# Designing a nanobody against a phage helix-turn-helix protein

The target is a helix-turn-helix domain containing protein from an uncultured Caudovirales phage.

Target sequence: MSSRTIRTSGFCPSDMKSNDILKQLWAIKSRAAEPVPKGYKSREDWAKEWGIHLSTARMWLMEMERAGKMKSVRLRFFDGRRIQMKYFYG

Starting nanobody, numbered sequentially along the chain: QVQLQESGGGLVQAGGSLRLSCAVSGITFSDSNMYWYRQAPGKQRELVAIIFSGGFIFYADSAKGRFTISRDNTKNTVYLQMDNLKPEDTAVYYCNASYRGTRYWGQGTQVTVSS

Backbone model:
Amino acid sequence: MSSRTIRTSGFCPSDMKSNDILKQLWAIKSRAAEPVPKGYKSREDWAKEWGIHLSTARMWLMEMERAGKMKSVRLRFFDGRRIQMKYFYG
Amino acid sequence: QVQLQESGGGLVQAGGSLRLSCAVSGITFSDSNMYWYRQAPGKQRELVAIIFSGGFIFYADSAKGRFTISRDNTKNTVYLQMDNLKPEDTAVYYCNASYRGTRYWGQGTQVTVSS
Repeated sequence: MSSRTIRTSGFCPSDMKSNDILKQLWAIKSRAAEPVPKGYKSREDWAKEWGIHLSTARMWLMEMERAGKMKSVRLRFFDGRRIQMKYFYG
Repeated sequence: QVQLQESGGGLVQAGGSLRLSCAVSGITFSDSNMYWYRQAPGKQRELVAIIFSGGFIFYADSAKGRFTISRDNTKNTVYLQMDNLKPEDTAVYYCNASYRGTRYWGQGTQVTVSS
């Protein structure tokens, strides 16, 4: 039994309202992201809260995780443009 | 309810010392991680020191060699011994506890170092 997939050409942006397209894209991207667990923050957010350079915060978070004082998770995170894998620490 | 009560702030001459205390209730203190932050007028709050439940300690660069964080689990209290104080250390000092994924803040205590 064979099946045939036909791919139609042409995205027609003028056929759709621009706010409907943006709404659909936002919904898709929002659903792909994973929620950040309570108490977890990115390296950038920890650096801001501690008032230190990002490189120092990265080193402290690694040392804390090695010592069992922090845990990390890697999540699908929407950065405003695309979904990226990102580490969060808590 | 969780309560954090700072004490020990005040006015001190440059080169002097103060010991801050923070009494904690409403959590299992020995399982908490304890923090000291400070905030000077017009500046962002910044970390001073951390002491973890197991006694592991971090100091911000501004605190190294002059400040000592410690804890007494029998008194549910964290301390910040501040030595060789400078006018730049003038700030409101805040105690903070991290316990089971939640952070709890004290009201702060004013430290003023005159030159």

All structures here are computed rather than measured, so read every effect on binding as a prediction.

Round 1. The binder's Phe52 goes to Ser and Phe58 to Gly, and the predicted interaction loses strength against the baseline, which is the starting design. Both changes strip an aromatic ring from CDR2, the second of the nanobody's three binding loops. Neither design can be placed reliably on the target, so no particular contact can be blamed. The changes are dropped.

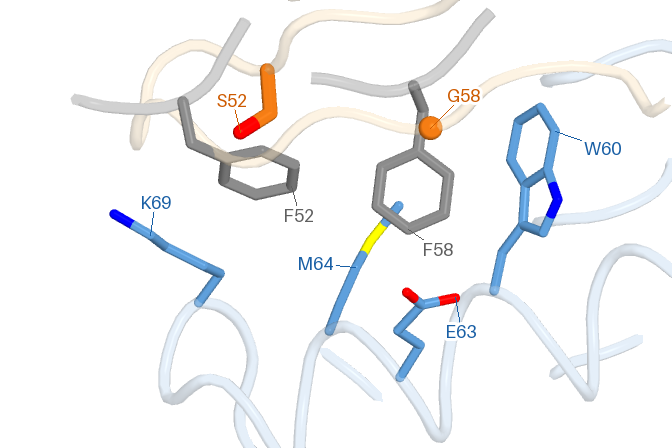
Phe58 to Gly and Phe52 to Ser with target Trp60, Glu63, Met64 and Lys69; in the close-ups, old side chains are gray, new ones orange and target residues blue. Throughout, dashed lines are the polar contacts of just the one model drawn; the description keeps to bonds found in a majority of the models.

Round 2. Modelling Phe52 to Ile, Phe58 to Ile and Tyr59 to Lys places the variant below the baseline. Isoleucine keeps the first two CDR2 positions hydrophobic but trades flat rings for branched chains, while lysine adds a positive charge. The binding mode remains uncertain, and the baseline stands.

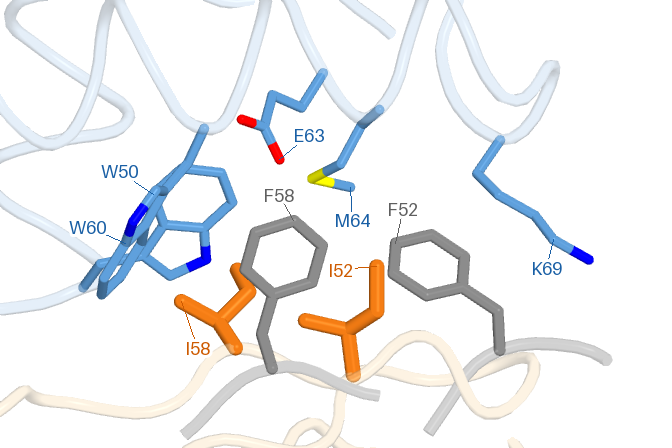
Phe58 to Ile and Phe52 to Ile with target Trp50, Trp60, Glu63, Met64 and Lys69.

Round 3. For the variant with Gly54 to Pro and Arg103 to Lys, predicted affinity declines. Proline restricts the CDR2 backbone where glycine left it flexible, and lysine keeps the positive charge in CDR3. With no dependable model of the complex, the cause is unclear. Neither change is kept.

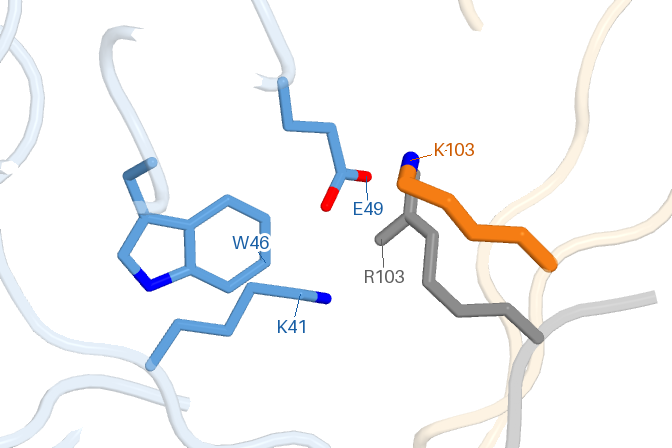
Arg103 to Lys with target Lys41, Trp46 and Glu49.

Round 4. Where Phe58 to Ile and Gly101 to Gln are made, the binder's computed affinity slips. CDR2 loses a ring, and CDR3 gains a polar side chain where it had none. The nanobody still has no settled position on the target, and the pair is discarded.

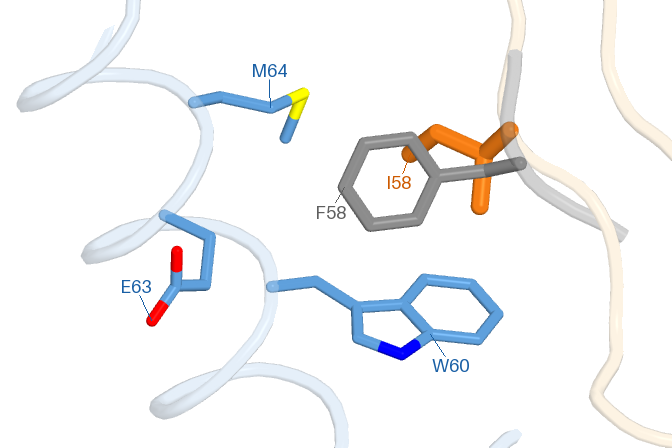
Phe58 to Ile with target Trp60, Glu63 and Met64.

Round 5. Phe58 to Pro together with Arg103 to Lys is predicted to hurt binding. Proline removes both the aromatic ring and a backbone hydrogen-bond donor from CDR2. No trustworthy contacts show whether that or the milder CDR3 change is responsible, and the baseline stays.

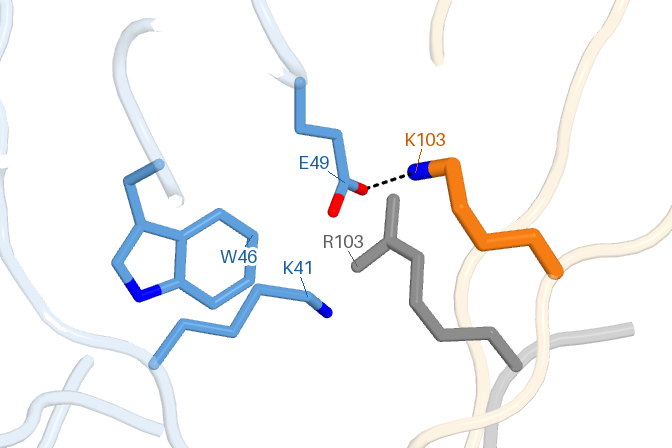
Arg103 to Lys with target Lys41, Trp46 and Glu49.

Round 6. With Phe58 to Pro and Thr102 to Arg, the predicted outlook for binding is negative. The same proline now comes with an extra positive charge in CDR3. The shared proline is a suspect, but it is never tested alone and the placement is still unresolved. Both changes are set aside.

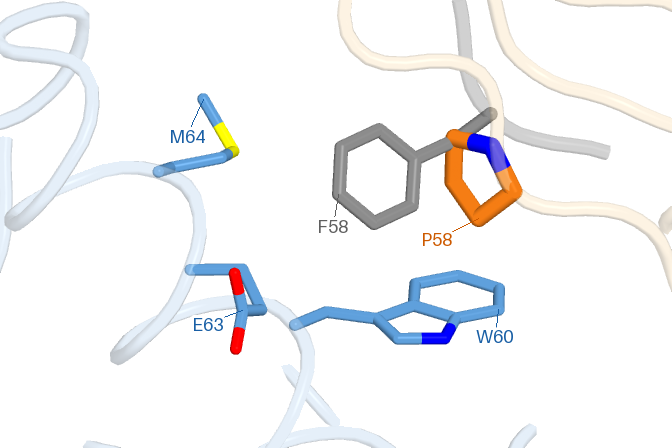
Phe58 to Pro with target Trp60, Glu63 and Met64.

Round 7. The variant carrying Phe58 to Leu and Arg103 to Lys makes a weaker modelled interaction than the baseline. Both are conservative changes, one preserving hydrophobic character and the other charge. They bring no clearer picture of the complex and are not kept.

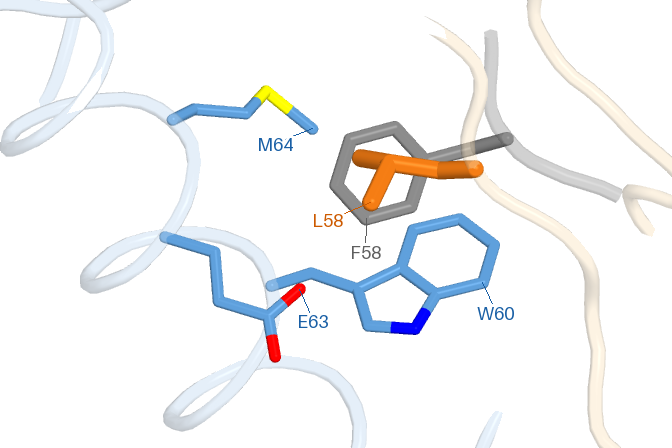
Phe58 to Leu with target Trp60, Glu63 and Met64.

Round 8. Phe52 to Glu with Thr102 to Glu falls below the baseline in predicted binding. This puts a negative charge in each of CDR2 and CDR3. Carboxylates are costly to bury without a partner, but the model is too uncertain to say whether that happens here. The baseline is unchanged.

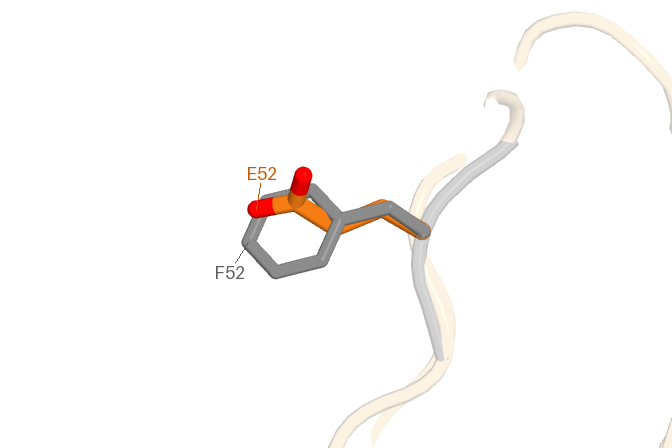
Phe52 to Glu, with the old binder laid onto the new pose and no target residue close enough to draw.

Round 9. For Phe58 to Met with Thr102 to Glu, predicted affinity holds roughly steady. Methionine is a flexible hydrophobic substitute for the ring, and the CDR3 glutamate is the one from round 8. A tie between two poorly defined complexes says little about either residue, and the starting design remains the baseline.

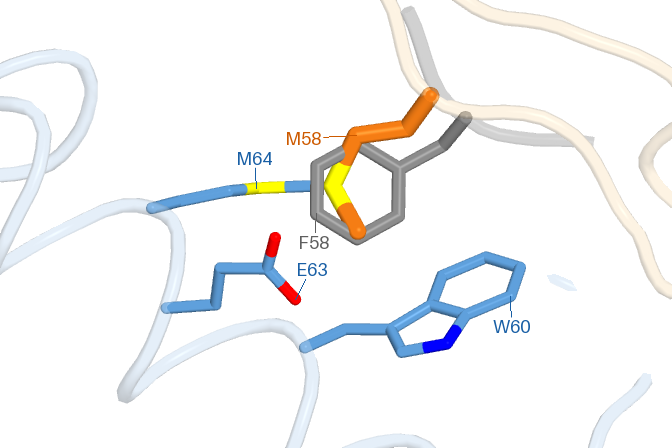
Phe58 to Met with target Trp60, Glu63 and Met64.

Round 10. With Tyr35 to Asp and Phe58 to Tyr, expected affinity slips. A large aromatic residue in CDR1 becomes a short acid, and the CDR2 ring gains a hydroxyl. Again there is no reliable arrangement from which to read a cause, and the pair is dropped.

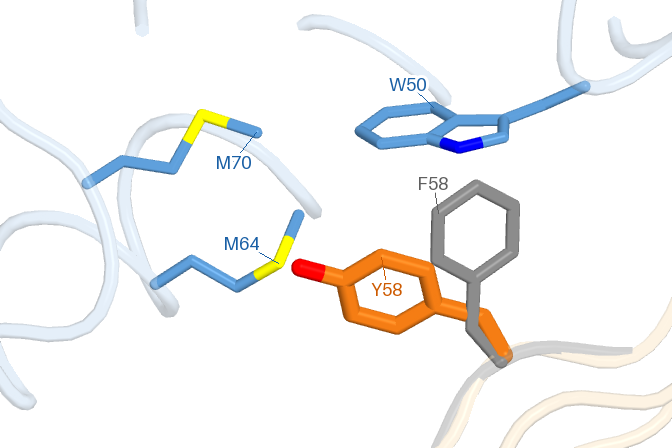
Phe58 to Tyr with target Trp50, Met64 and Met70, the old binder laid onto the new pose.

Round 11. Phe56 to Asn together with Ile57 to Ala is predicted to help binding. The nanobody now takes up a defined position, with both CDR2 residues meeting Lys69 in a target loop. Asn56 rests against the lysine, and Ala57 hydrogen-bonds to it through the binder's backbone. Replacing two bulky hydrophobic side chains may let the loops approach closely enough for that bond, though the credit cannot be divided between the changes. This variant becomes the baseline.

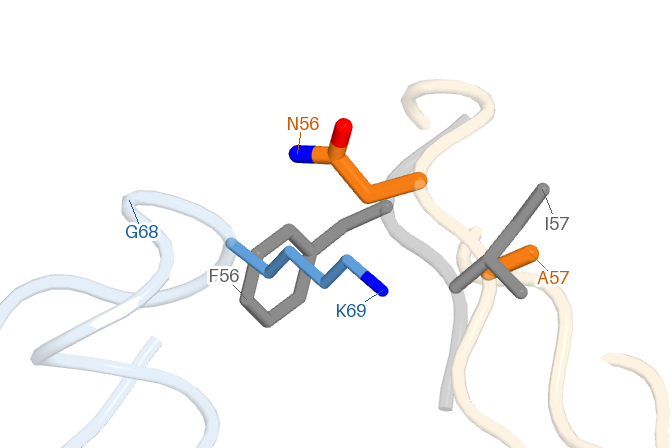
Phe56 to Asn and Ile57 to Ala with target Gly68 and Lys69, the old binder laid onto the new pose.

Round 12. For Tyr59 to His, the predicted outlook is positive. This single CDR2 change clearly owns its effect, yet neither the tyrosine nor the smaller histidine makes a lasting contact with the target. The contacts therefore do not explain the gain, which may arise indirectly through the shape of the loop. His59 is carried forward.

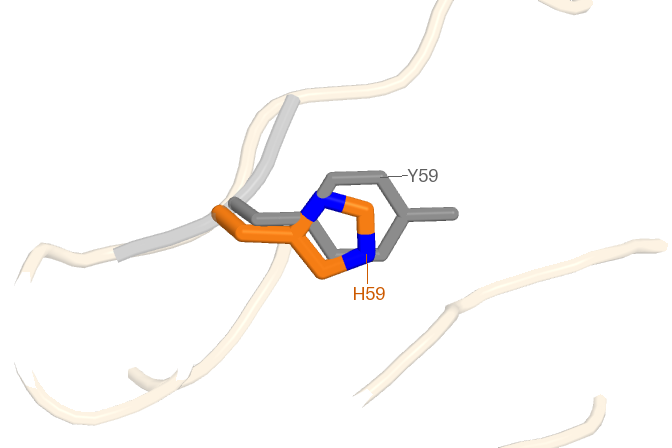
Tyr59 to His, with no target residue close enough to draw.

Round 13. With Asn56 to Phe and Phe58 to Leu, the predicted interaction loses a great deal of strength against the baseline. In the baseline, Asn56 lies against target Lys69 and hydrogen-bonds to its backbone, while Phe58 sits on Trp60, Glu63 and Met64 of a target helix. The variant no longer docks in a defined way. A phenylalanine side chain cannot make the asparagine's bond, and leucine offers less surface to the helix, so either could contribute. Both are rejected.

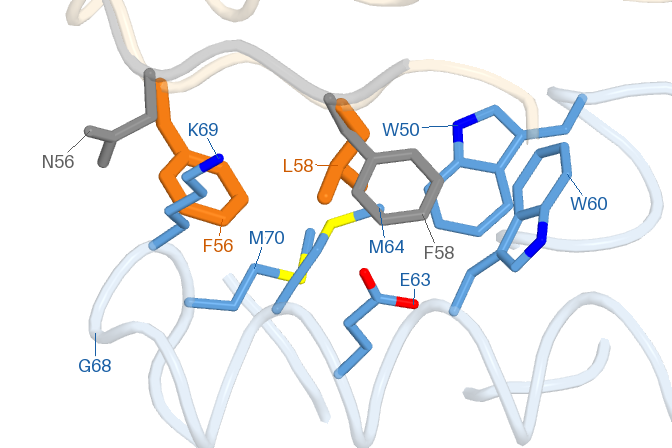
Phe58 to Leu and Asn56 to Phe with target Trp60, Glu63, Met64 and Lys69, the variant laid onto the earlier design's pose.

Round 14. Modelling Ile50 to Phe with Phe58 to Tyr places the variant far below the baseline. The binder's Ile50, in CDR2, had been nestled against the target's Trp50, with Phe58 on the patch around target Trp60. Both replacements are larger, and the well-defined binding mode disappears. Crowding at the two tryptophans is a plausible reason, although neither change is isolated. The baseline stays.

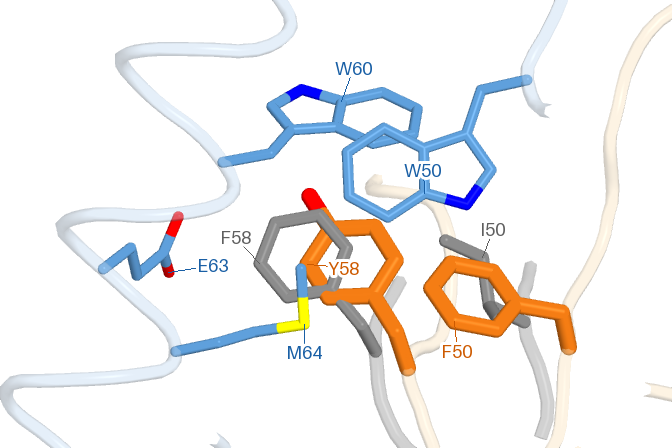
Phe58 to Tyr and Ile50 to Phe with target Trp50, Trp60, Glu63 and Met64.

Round 15. For Asn56 to Phe, Phe58 to Pro and Thr102 to Arg together, computed affinity declines sharply. Thr102 had no persistent target contact, whereas the other two residues held the target's Lys69 loop and Trp60 helix. The placement becomes unreliable again, as in every design with phenylalanine at position 56. That pattern suggests a small polar residue suits the site better, but position 58 changes here too. Nothing is kept.

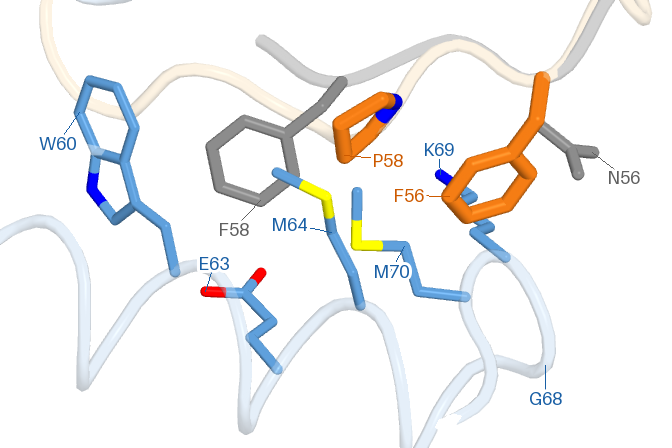
Asn56 to Phe and Phe58 to Pro with target Trp60, Glu63, Met64 and Lys69, the variant laid onto the earlier design's pose.

Round 16. Where Phe52 to Leu and Arg103 to Lys are made, predicted affinity climbs. Phe52 touched target Trp46, Met64 and Met70, and of these Leu52 retains only Met70. Lys103 keeps the arginine's hydrogen bond to the backbone of target Glu49 but no longer leans on that residue. Elsewhere, the binder's Asn33 gains a hydrogen bond to Glu49, and its Ser98 comes into contact with the same glutamate. The smaller side chains may let the binder settle better around it.

Both changes join the baseline. Notice that Arg103 to Lys also appears in three earlier variants predicted to be weaker, so a change has to be judged with its partners and its background.

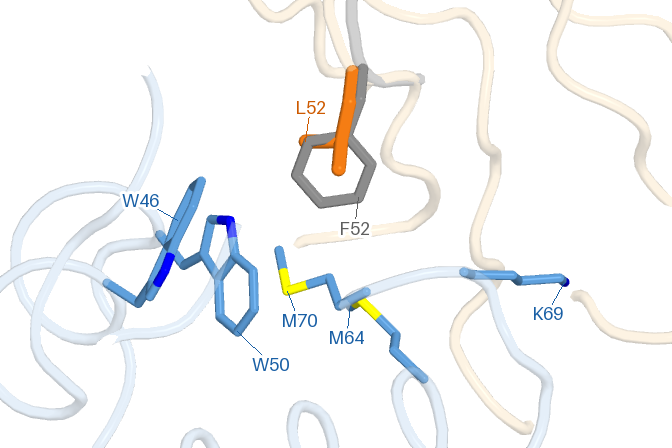
Phe52 to Leu with target Trp46, Trp50, Met64, Lys69 and Met70.

Round 17. Tyr35 to His, Phe58 to Asn and Arg100 to Gly are together predicted to help binding. His35 stays against target Glu49 and Trp50, though it gives up the tyrosine's hydrogen bonds to them. Asn58 keeps the contacts with target Trp60 and Met64 and now hydrogen-bonds to Glu63. An amide can donate a bond to a carboxylate as a phenyl ring cannot, which may suit this partly acidic patch. Position 100, in CDR3, has no stable contact before or after.

The hydrophobic contacts also spread: the binder's Leu47 reaches target Ile52, and its Ile50 and Leu52 both reach Met64. Shrinking the side chains may allow a closer fit, but no one change can claim the gain. All three are carried forward.

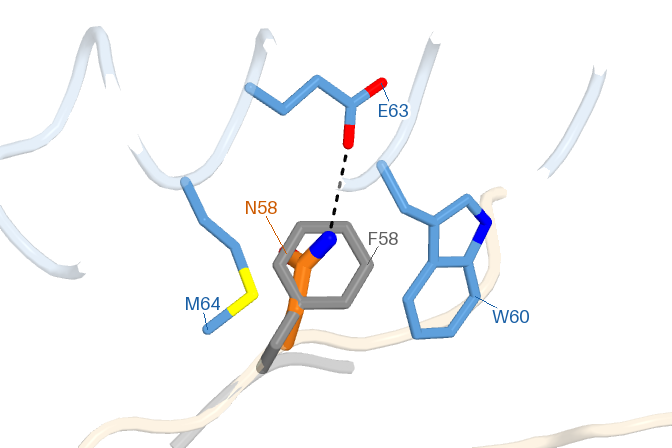
Phe58 to Asn with target Trp60, Glu63 and Met64.

Round 18. With Ile50 to Thr and Ser98 to Asp, the predicted outlook is strongly negative. The binder's Ile50 spanned target Trp50, Trp60 and Met64. Threonine keeps both tryptophans and adds a hydrogen bond to Trp50, but it loses Met64. In CDR3, Ser98 hydrogen-bonded to target Glu49, whereas Asp98 sets a negative charge beside that acid. The binder's His35 also loses contact with target Trp50, and Lys103 loses a hydrogen bond to the backbone of target Lys48.

Charge repulsion and a thinner hydrophobic core probably outweigh the new bond, in proportions this round cannot separate. The changes are discarded.

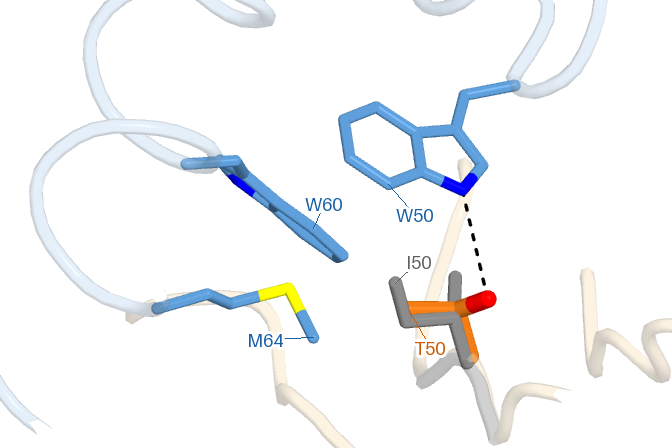
Ile50 to Thr with target Trp50, Trp60 and Met64.

Round 19. The variant with Asn56 to Asp and Ala57 to Glu roughly keeps the predicted strength of the baseline. Asp56 still touches target Lys69 but loses the hydrogen bond to its backbone, plausibly because aspartate lacks the amide donor. Glu57 preserves the bond made by the binder's own backbone and adds a salt bridge to the lysine. The gain and loss may cancel, or the salt bridge may be worth little against competing water. The baseline stays.

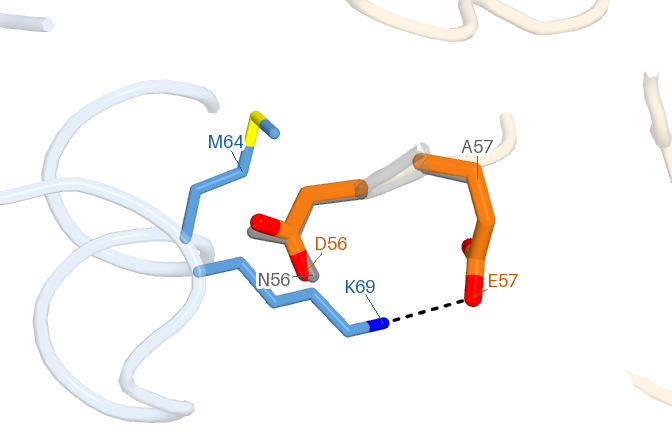
Asn56 to Asp and Ala57 to Glu with target Met64 and Lys69.

The best design overall is the one from round 17. It differs from the start by Tyr35 to His, Phe52 to Leu, Phe56 to Asn, Ile57 to Ala, Phe58 to Asn, Tyr59 to His, Arg100 to Gly and Arg103 to Lys. It is predicted to bind far better than the starting nanobody, through a confidently modelled interface.

Final sequence: QVQLQESGGGLVQAGGSLRLSCAVSGITFSDSNMHWYRQAPGKQRELVAIILSGGNANHADSAKGRFTISRDNTKNTVYLQMDNLKPEDTAVYYCNASYGGTKYWGQGTQVTVSS

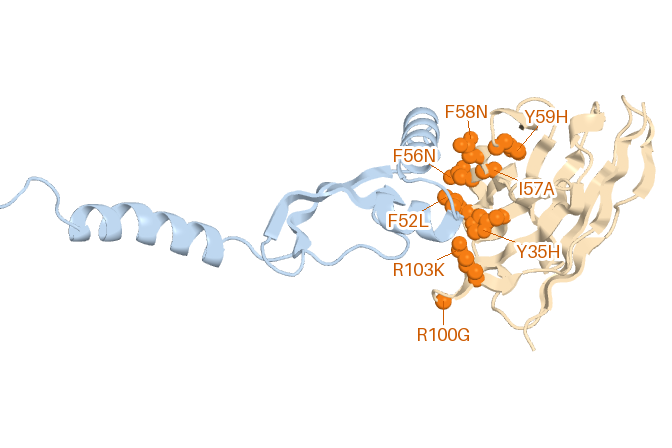
The whole final complex, with the target pale blue, the binder pale orange and the side chains that differ from the start as orange spheres.

What does this target want from a binder? The predictions favor medium-sized aliphatic side chains over its hydrophobic patch. The binder's Leu47, Ile50 and Leu52 together cover target Trp46, Trp50, Ile52, Trp60, Met64 and Met70. At the edges, binder His35 lies against target Glu49 and Trp50, Ala60 touches Trp60, and Tyr37 hydrogen-bonds to the backbone of Trp50.

Around that core, the predictions favor compact hydrogen-bonding side chains and well-placed positive charges. Target Glu49 is met by binder Asn33 and Ser98, with Lys103 bonding to the backbone of target Lys48 and Glu49. Target Glu63 takes a hydrogen bond from Asn58 and a salt bridge from the framework's Lys64, although the binder's Asp61 leaves a like charge nearby. Target Lys69 is held by Asn56 and the backbone at position 57, and making both of those binder residues acidic brings no predicted gain.

The predictions argue against phenylalanine at binder position 56, a ring or a small polar residue at 50, and an acid at 98 facing target Glu49. Each warning comes from changes made in combination, so each is an inference about the individual position.